# Reading a nanobody interface, substitution by substitution

The target was a bacterial GIY-YIG catalytic domain-containing protein.

Target sequence: MSLFKSLVSAAVKQVNKVNSFEFVKNNAPNEIGVYIMKLNGKVMYVGRAIENRDGQSTRGLRKRLQEHWRGAGNCKPELYQNRDQLTVTLKVCSSVEEAKRLEGQLIRQYNTVENGWNLRYEEWR

Starting nanobody, numbered sequentially like the target: EVQLVESGGGLVQPGGSLRLSCAASGFSIRRSDFIGWVRRAPGKGEELVAYIRPRRGITDYADSVKGRFTISADISKNTAYLQMNSLRVEDTAVYYCAKSPKDYLFDFDHWGQGTLVTVSS

This is the structural model for those sequences.
């Protein structure tokens, strides 16, 4: 990489906090999908927003992110504890089945069970 | 060769208005998942102030600019716009247009060079 490309890359990287957890929790669409939590650019957690297994109404990405932001009951403590330093990327899905498959694929791809905050059962649920 | 080129920045007094343009090439705005305007002020971090999800026809704004800024797109010109009204000194920043990778929201893979907006008496 030339020095000029390196300098441009550094300048672009300085604008990389636009997807803070605080902002995204307020601005995410309330749709089915997968969310990817990063700490200092490293993927630490992958989760999904889908309907309850009991068939109740689907909880969308915005609702799920807001629960994690508040540290609600069944949410990951690491997300609450690090909420001010996390950034979030979303992938909207067209079905519950797609969200489940993508969650598992991303957990394996980033190995967040070993390198982050996912538990092994989340990889295959 | 995806490119985004911002224009329309300049010097304006508080209470004034500006319209920023983001001319896109190498991709279609209509088929894009997420296009946003990000601003950066000296000594501050960056802020996503407005975005459009063109496939869904959805726009939204940061609380700091709601009611004053409007994001839009002209599909025939492949150009996004940020109309900025009731400008304040704290709106002074370099404004960047950015787009997401396919299927992503709140992630950006291409950025323009930025356009400076200065709000000062």
């Amino acid at each position: 990489m030339s020095l000029f490309k390196s300098l441009v890359s550094a300048a672009v990287k300085q604008v990389n906090k636009v997807n803070s957890f605080e902002f995204v929790k307020n601005n995410a669409p309330n749709e089915i999908g997968v969310y990817i939590m990063k700490l200092n650019g490293k993927v630490m957690y992958v989760g999904r927003a889908i309907e309850n297994r009991d068939g109740q109404s689907t909880r969308g990405l915005r609702k799920r992110l807001q629960e994690h932001w508040r540290g609600a009951g069944n949410c990951k403590p690491e997300l609450y504890q690090n909420r001010d330093q996390l950034t979030v990327t979303l992938k909207v899905c067209s079905s519950v089945e797609e969200a489940k498959r993508l969650e598992g694929q991303l957990i394996r791809q980033y190995n967040t069970v070993e390198n982050g905050w996912n538990l092994r059962y989340e990889e295959w649920r | 060769e995806v490119q985004l080129v911002e224009s329309g920045g300049g010097l304006v007094q508080p209470g004034g208005s500006l319209r920023l343009s983001c001319a896109a090439s190498g991709f279609s705005i209509r088929r894009s998942d997420f296009i946003g305007w990000v601003r950066r002020a000296p000594g501050k971090g960056e802020e996503l102030v407005a975005y459009i999800r063109p496939r869904r026809g959805i726009t939204d704004y940061a609380d700091s600019v709601k009611g004053r800024f409007t994001i839009s797109a002209d599909i025939s010109k492949n150009t996004a716009y940020l109309q900025m009204n009731s400008l304040r000194v704290e709106d002074t920043a370099v404004y960047y247009c950015a787009k997401s990778p396919k299927d992503y929201l709140f992630d950006f893979d291409h950025w323009g060079q930025g356009t400076l907006v200065t709000v000062s008496s």

Every structure and outcome here reflects a model's prediction of the interface, and none was measured in a laboratory.

## CDR3 and CDR2 against the target

The first design changed the binder's aspartate 107 to tryptophan, which was expected to hurt. In CDR3, Asp107 had rested against target Thr89, a strand residue. With tryptophan the nanobody could not be placed reliably, perhaps because the site suited a small, acidic side chain. The starting nanobody remained the parent sequence, the best so far and the basis for the next design.

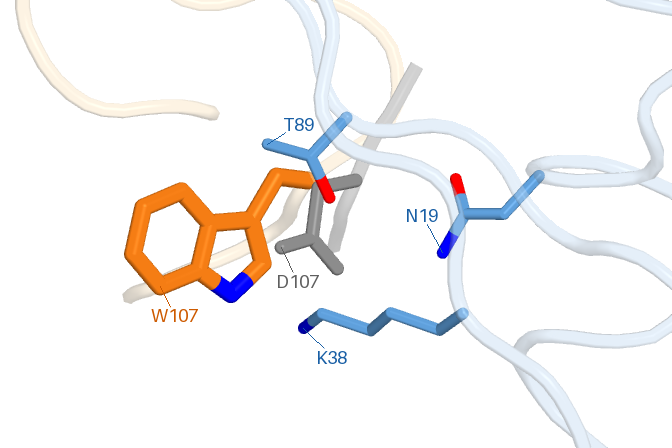
Aspartate 107 to tryptophan, with the old side chain in gray, the new one in orange and target Asn19, Lys38 and Thr89 in blue. Throughout, dashed lines are the polar contacts of just the one model drawn; the text counts only contacts that most of the models share.

Changing arginine 56 to lysine together with tyrosine 104 to proline was also predicted to hurt. Binder Arg56 had formed a salt bridge with target Glu31, while Tyr104 lay against target Thr89 and Lys91. Lysine has a shorter reach and proline restricts the backbone, so either could have caused the uncertain placement that followed. Neither was kept.

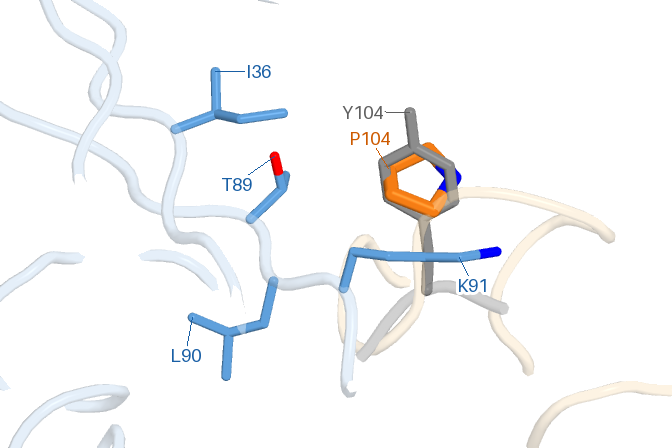
Tyrosine 104 to proline, beside target Ile36, Thr89, Leu90 and Lys91.

The next design paired aspartate 103 to threonine with aspartate 107 to isoleucine and was expected to hurt. Binder Asp103 had only grazed target Leu90 and Lys91, while Asp107 met target Thr89. No dependable arrangement emerged afterward. Losing negative charge near a target lysine may have mattered, but the effects could not be separated, and the parent sequence stayed.

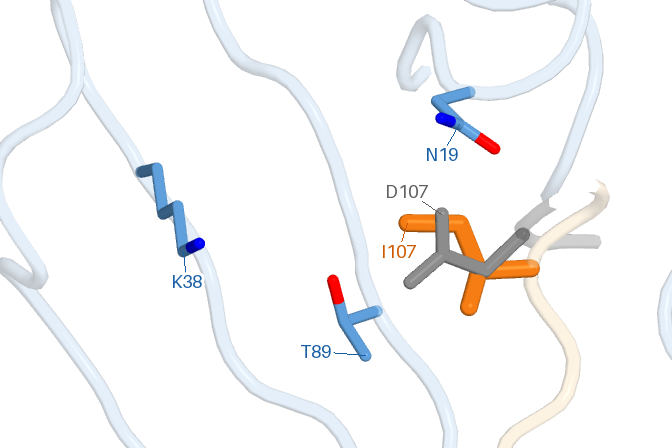
Aspartate 107 to isoleucine, with target Asn19, Lys38 and Thr89.

Substituting tyrosine 104 to asparagine was expected to make little difference. The ring's packing against target Thr89 and Lys91 gave way to a hydrogen bond with Lys91, and binder Glu46 lost its packing against target Val18. The polar bond apparently offset the lost surface. Tyrosine was retained.

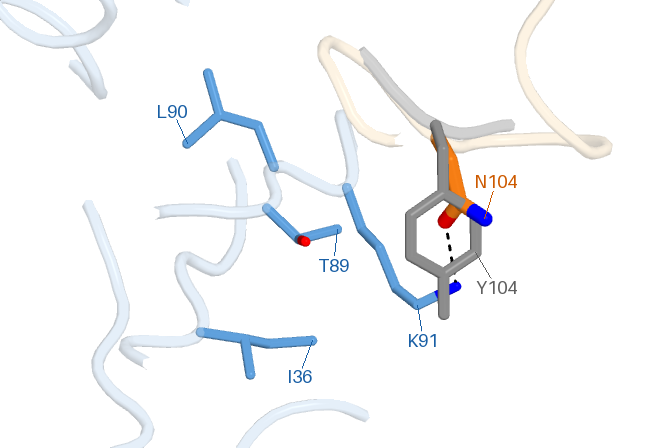
Tyrosine 104 to asparagine, near target Ile36, Thr89, Leu90 and Lys91.

For leucine 105 to asparagine, the prediction was that it would hurt. Binder Leu105 had nestled against target Pro29 and Val92 while its backbone bonded to that of target Leu90. A polar amide probably suited those nonpolar neighbors poorly. The modelled complex became uncertain, and leucine stayed.

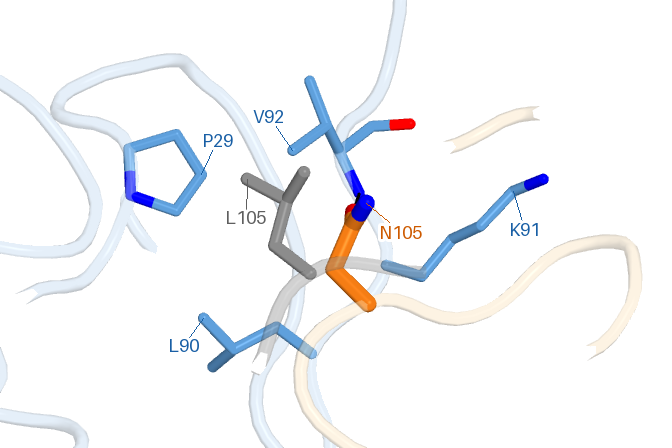
Leucine 105 to asparagine, among target Pro29, Leu90, Lys91 and Val92.

## CDR1 and CDR3 near target Lys91 and Val92

Changing phenylalanine 34 to tyrosine, in CDR1, was expected to help. Phe34 had made no consistent contact, and Tyr34, with its added hydroxyl, only brushed target Val92. Meanwhile binder Val38, Tyr104 and Leu105 lost their packing against target Val18, Thr89 and Val92, respectively. These contacts did not explain the gain. The design became the parent sequence.

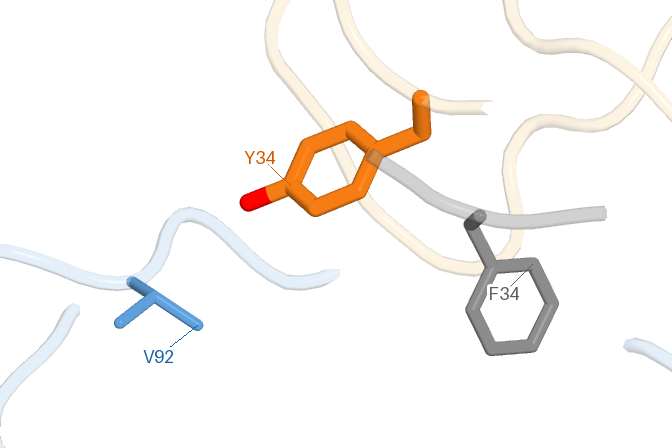
Phenylalanine 34 to tyrosine, with target Val92.

On this background, tyrosine 104 to asparagine was tried again and was expected to hurt. The binder's ring had now been lying against target Ile36, Leu90 and Lys91, and without it no convincing complex formed. The same substitution had been neutral earlier, so its effect seemed to depend on the surrounding sequence. It was set aside.

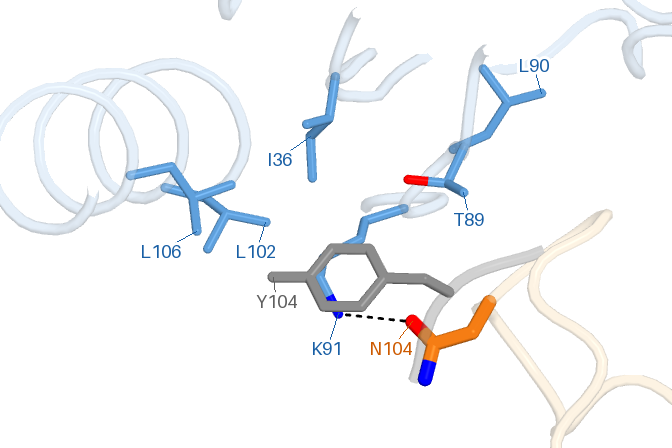
Tyrosine 104 to asparagine, with target Ile36, Leu90, Lys91, Leu102 and Leu106.

A design with tyrosine 104 to threonine was predicted to be about neutral. Threonine traded the same ring contacts for a hydrogen bond to target Lys91, and binder Phe108 gained contact with target Val18. An aromatic ring thus appeared dispensable at 104, although the parent sequence kept it.

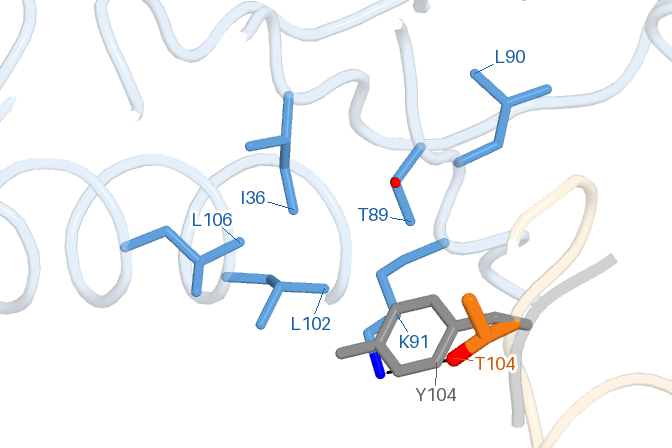
Tyrosine 104 to threonine, with target Ile36, Thr89, Leu90 and Lys91.

## The CDR2 loop

Substituting proline 54 to isoleucine was expected to help greatly. Neither residue touched the target consistently, but the nanobody shifted its position. Binder Leu48 now met target Asn27, binder Tyr51 met target Pro29, and binder Lys102 gained a backbone hydrogen bond with target Lys91. Binder Asp107 lost its contact with target Thr89. Removing proline's backbone constraint may have let the loop settle differently, an indirect effect. Ile54 joined Tyr34 in the parent sequence.

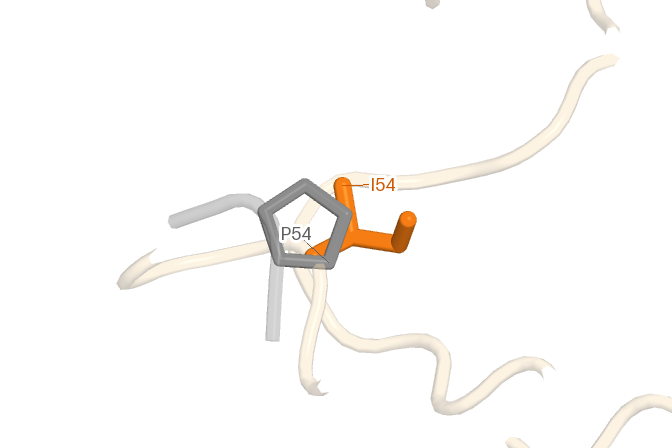
Proline 54 to isoleucine, with no target residue near enough to be drawn.

## CDR3 along the target's helices and strand

Changing phenylalanine 106 to leucine was expected to hurt badly. The binder's ring had sat among target Phe23, Val24, Asn27, Ala28 and Leu90, a largely nonpolar patch where helix meets strand. Leucine left the placement unresolved, suggesting that hydrophobicity was insufficient without the ring's size and flat shape. Phe106 stayed.

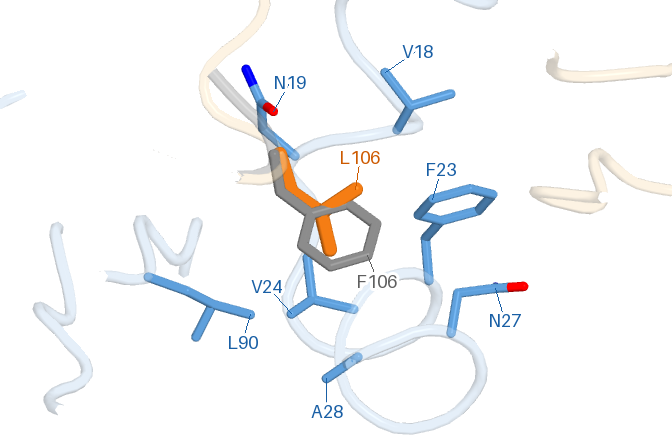
Phenylalanine 106 to leucine, among target Phe23, Val24, Asn27, Ala28 and Leu90.

Together, lysine 102 to asparagine and tyrosine 104 to asparagine were predicted to help. Binder Asn102 preserved the backbone hydrogen bond with target Lys91. Asn104 gave up target Ile36 but still lay against Thr89 and Lys91, adding a hydrogen bond to the latter. A backbone hydrogen bond with target Thr89 passed from binder Leu105 to Phe106, and binder Asp107 touched that threonine again.

Removing a positive charge near target Lys91 while offering it a polar partner may have been favorable. Neither substitution was tested alone on this background, so the credit belonged to the pair, and both were carried forward.

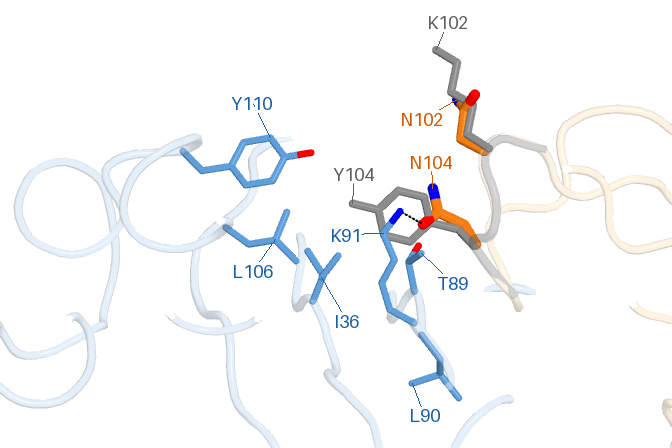
Lysine 102 to asparagine and tyrosine 104 to asparagine, with target Ile36, Thr89, Leu90 and Lys91.

Combining phenylalanine 106 to histidine with phenylalanine 108 to isoleucine was expected to hurt severely. Binder Phe106 had covered the patch around target Phe23, while Phe108 leaned on target Val18 and made a backbone hydrogen bond with target Asn19. The design had no reliable fit and was dropped. Histidine's smaller, polar ring was a plausible cause, given the leucine result, but the part played by Ile108 remained unknown.

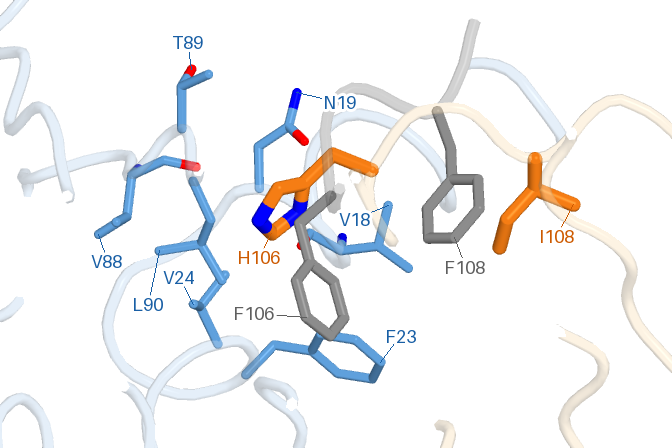
Phenylalanine 106 to histidine and phenylalanine 108 to isoleucine, with target Val18, Asn19, Phe23, Val24 and Leu90.

Changing asparagine 104 to isoleucine was predicted to hurt. Isoleucine still touched target Thr89 and Lys91, but its side chain could not hydrogen bond. Binder Phe106 and Phe108 also lost their backbone bonds with target Thr89 and Asn19, and Asp107 lost a salt bridge it had by then formed with target Lys38. Asn104, which was kept, may have helped align the loop in this parent sequence.

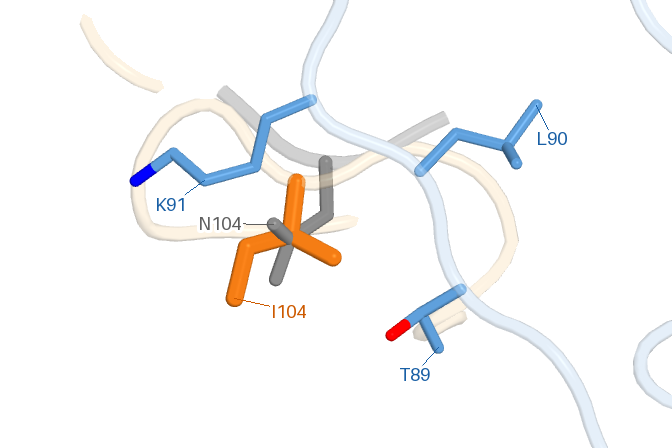
Asparagine 104 to isoleucine, beside target Thr89, Leu90 and Lys91.

A design carrying arginine 53 to serine and leucine 105 to isoleucine was expected to hurt. Serine lost the faint contact between binder Arg53 and target Val92, whereas Ile105 preserved the packing against target Pro29 and the backbone bond with target Leu90. In the framework, Glu46 gained contact with target Val18, and Leu48 lost a backbone hydrogen bond with target Asn27. These small changes did not single out a cause, and the parent sequence stood.

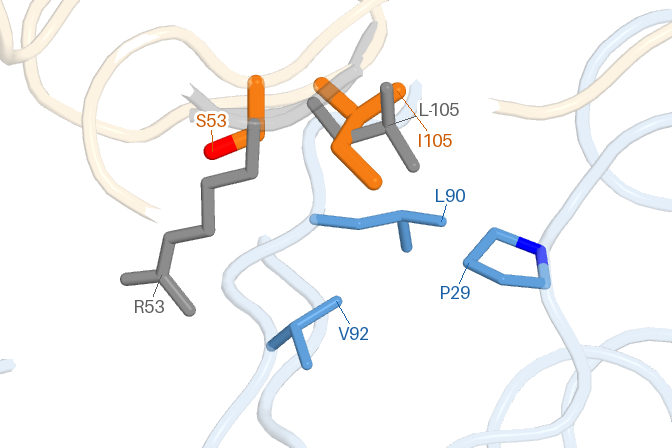
Arginine 53 to serine and leucine 105 to isoleucine, with target Pro29, Leu90 and Val92.

Substituting aspartate 107 to threonine was expected to hurt a great deal. Binder Asp107 had paired with target Lys38 and rested against target Thr89, and without it the complex could not be modelled with confidence. Because threonine is small and polar but uncharged, the result pointed to charge more than bulk. Aspartate was retained.

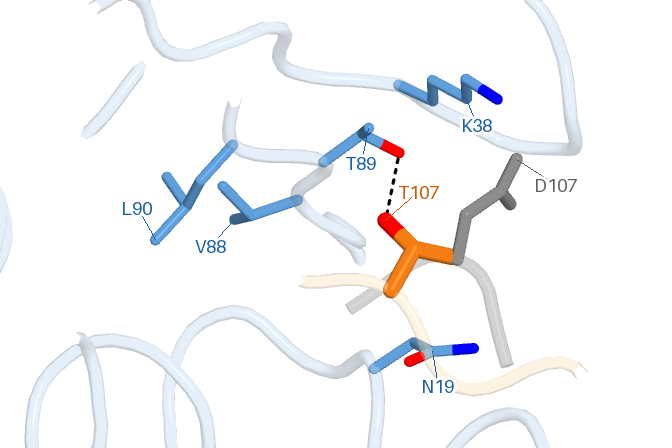
Aspartate 107 to threonine, with target Asn19, Lys38, Val88, Thr89 and Leu90.

## The whole interface

The best design carried phenylalanine 34 to tyrosine, proline 54 to isoleucine, lysine 102 to asparagine and tyrosine 104 to asparagine. Together they were expected to help greatly relative to the start, and the interface was predicted with confidence.

Final sequence: EVQLVESGGGLVQPGGSLRLSCAASGFSIRRSDYIGWVRRAPGKGEELVAYIRIRRGITDYADSVKGRFTISADISKNTAYLQMNSLRVEDTAVYYCAKSPNDNLFDFDHWGQGTLVTVSS

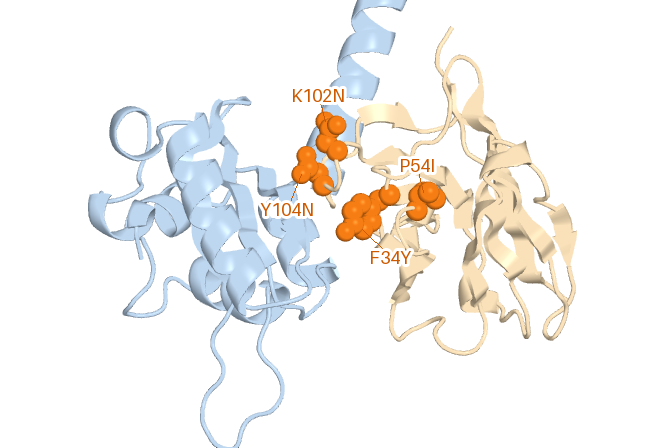
The final complex, with the target in pale blue, the binder in pale orange and the side chains that differ from the start as orange spheres.

The predictions favored a binder whose CDR3 combined nonpolar packing with backbone hydrogen bonds along target Thr89 to Lys91. That meant leucine at 105 against target Pro29, phenylalanine at 106 in the patch around target Phe23, and aspartate at 107 facing target Lys38. Binder Phe108 covered target Val18, though it was never varied alone. Framework Glu46, Leu48 and Trp111 added contacts with the target's helical residues.

Near target Lys91, the predictions favored asparagines at binder positions 102 and 104 as a pair, with the preference at 104 depending on context. They also favored Tyr34 and Ile54, despite little or no direct contact. The substitutions to avoid, in these models, were those that shrank or removed the ring at 106, neutralized 107, made 105 polar, or exchanged the hydrogen-bonding Asn104 for a purely nonpolar side chain.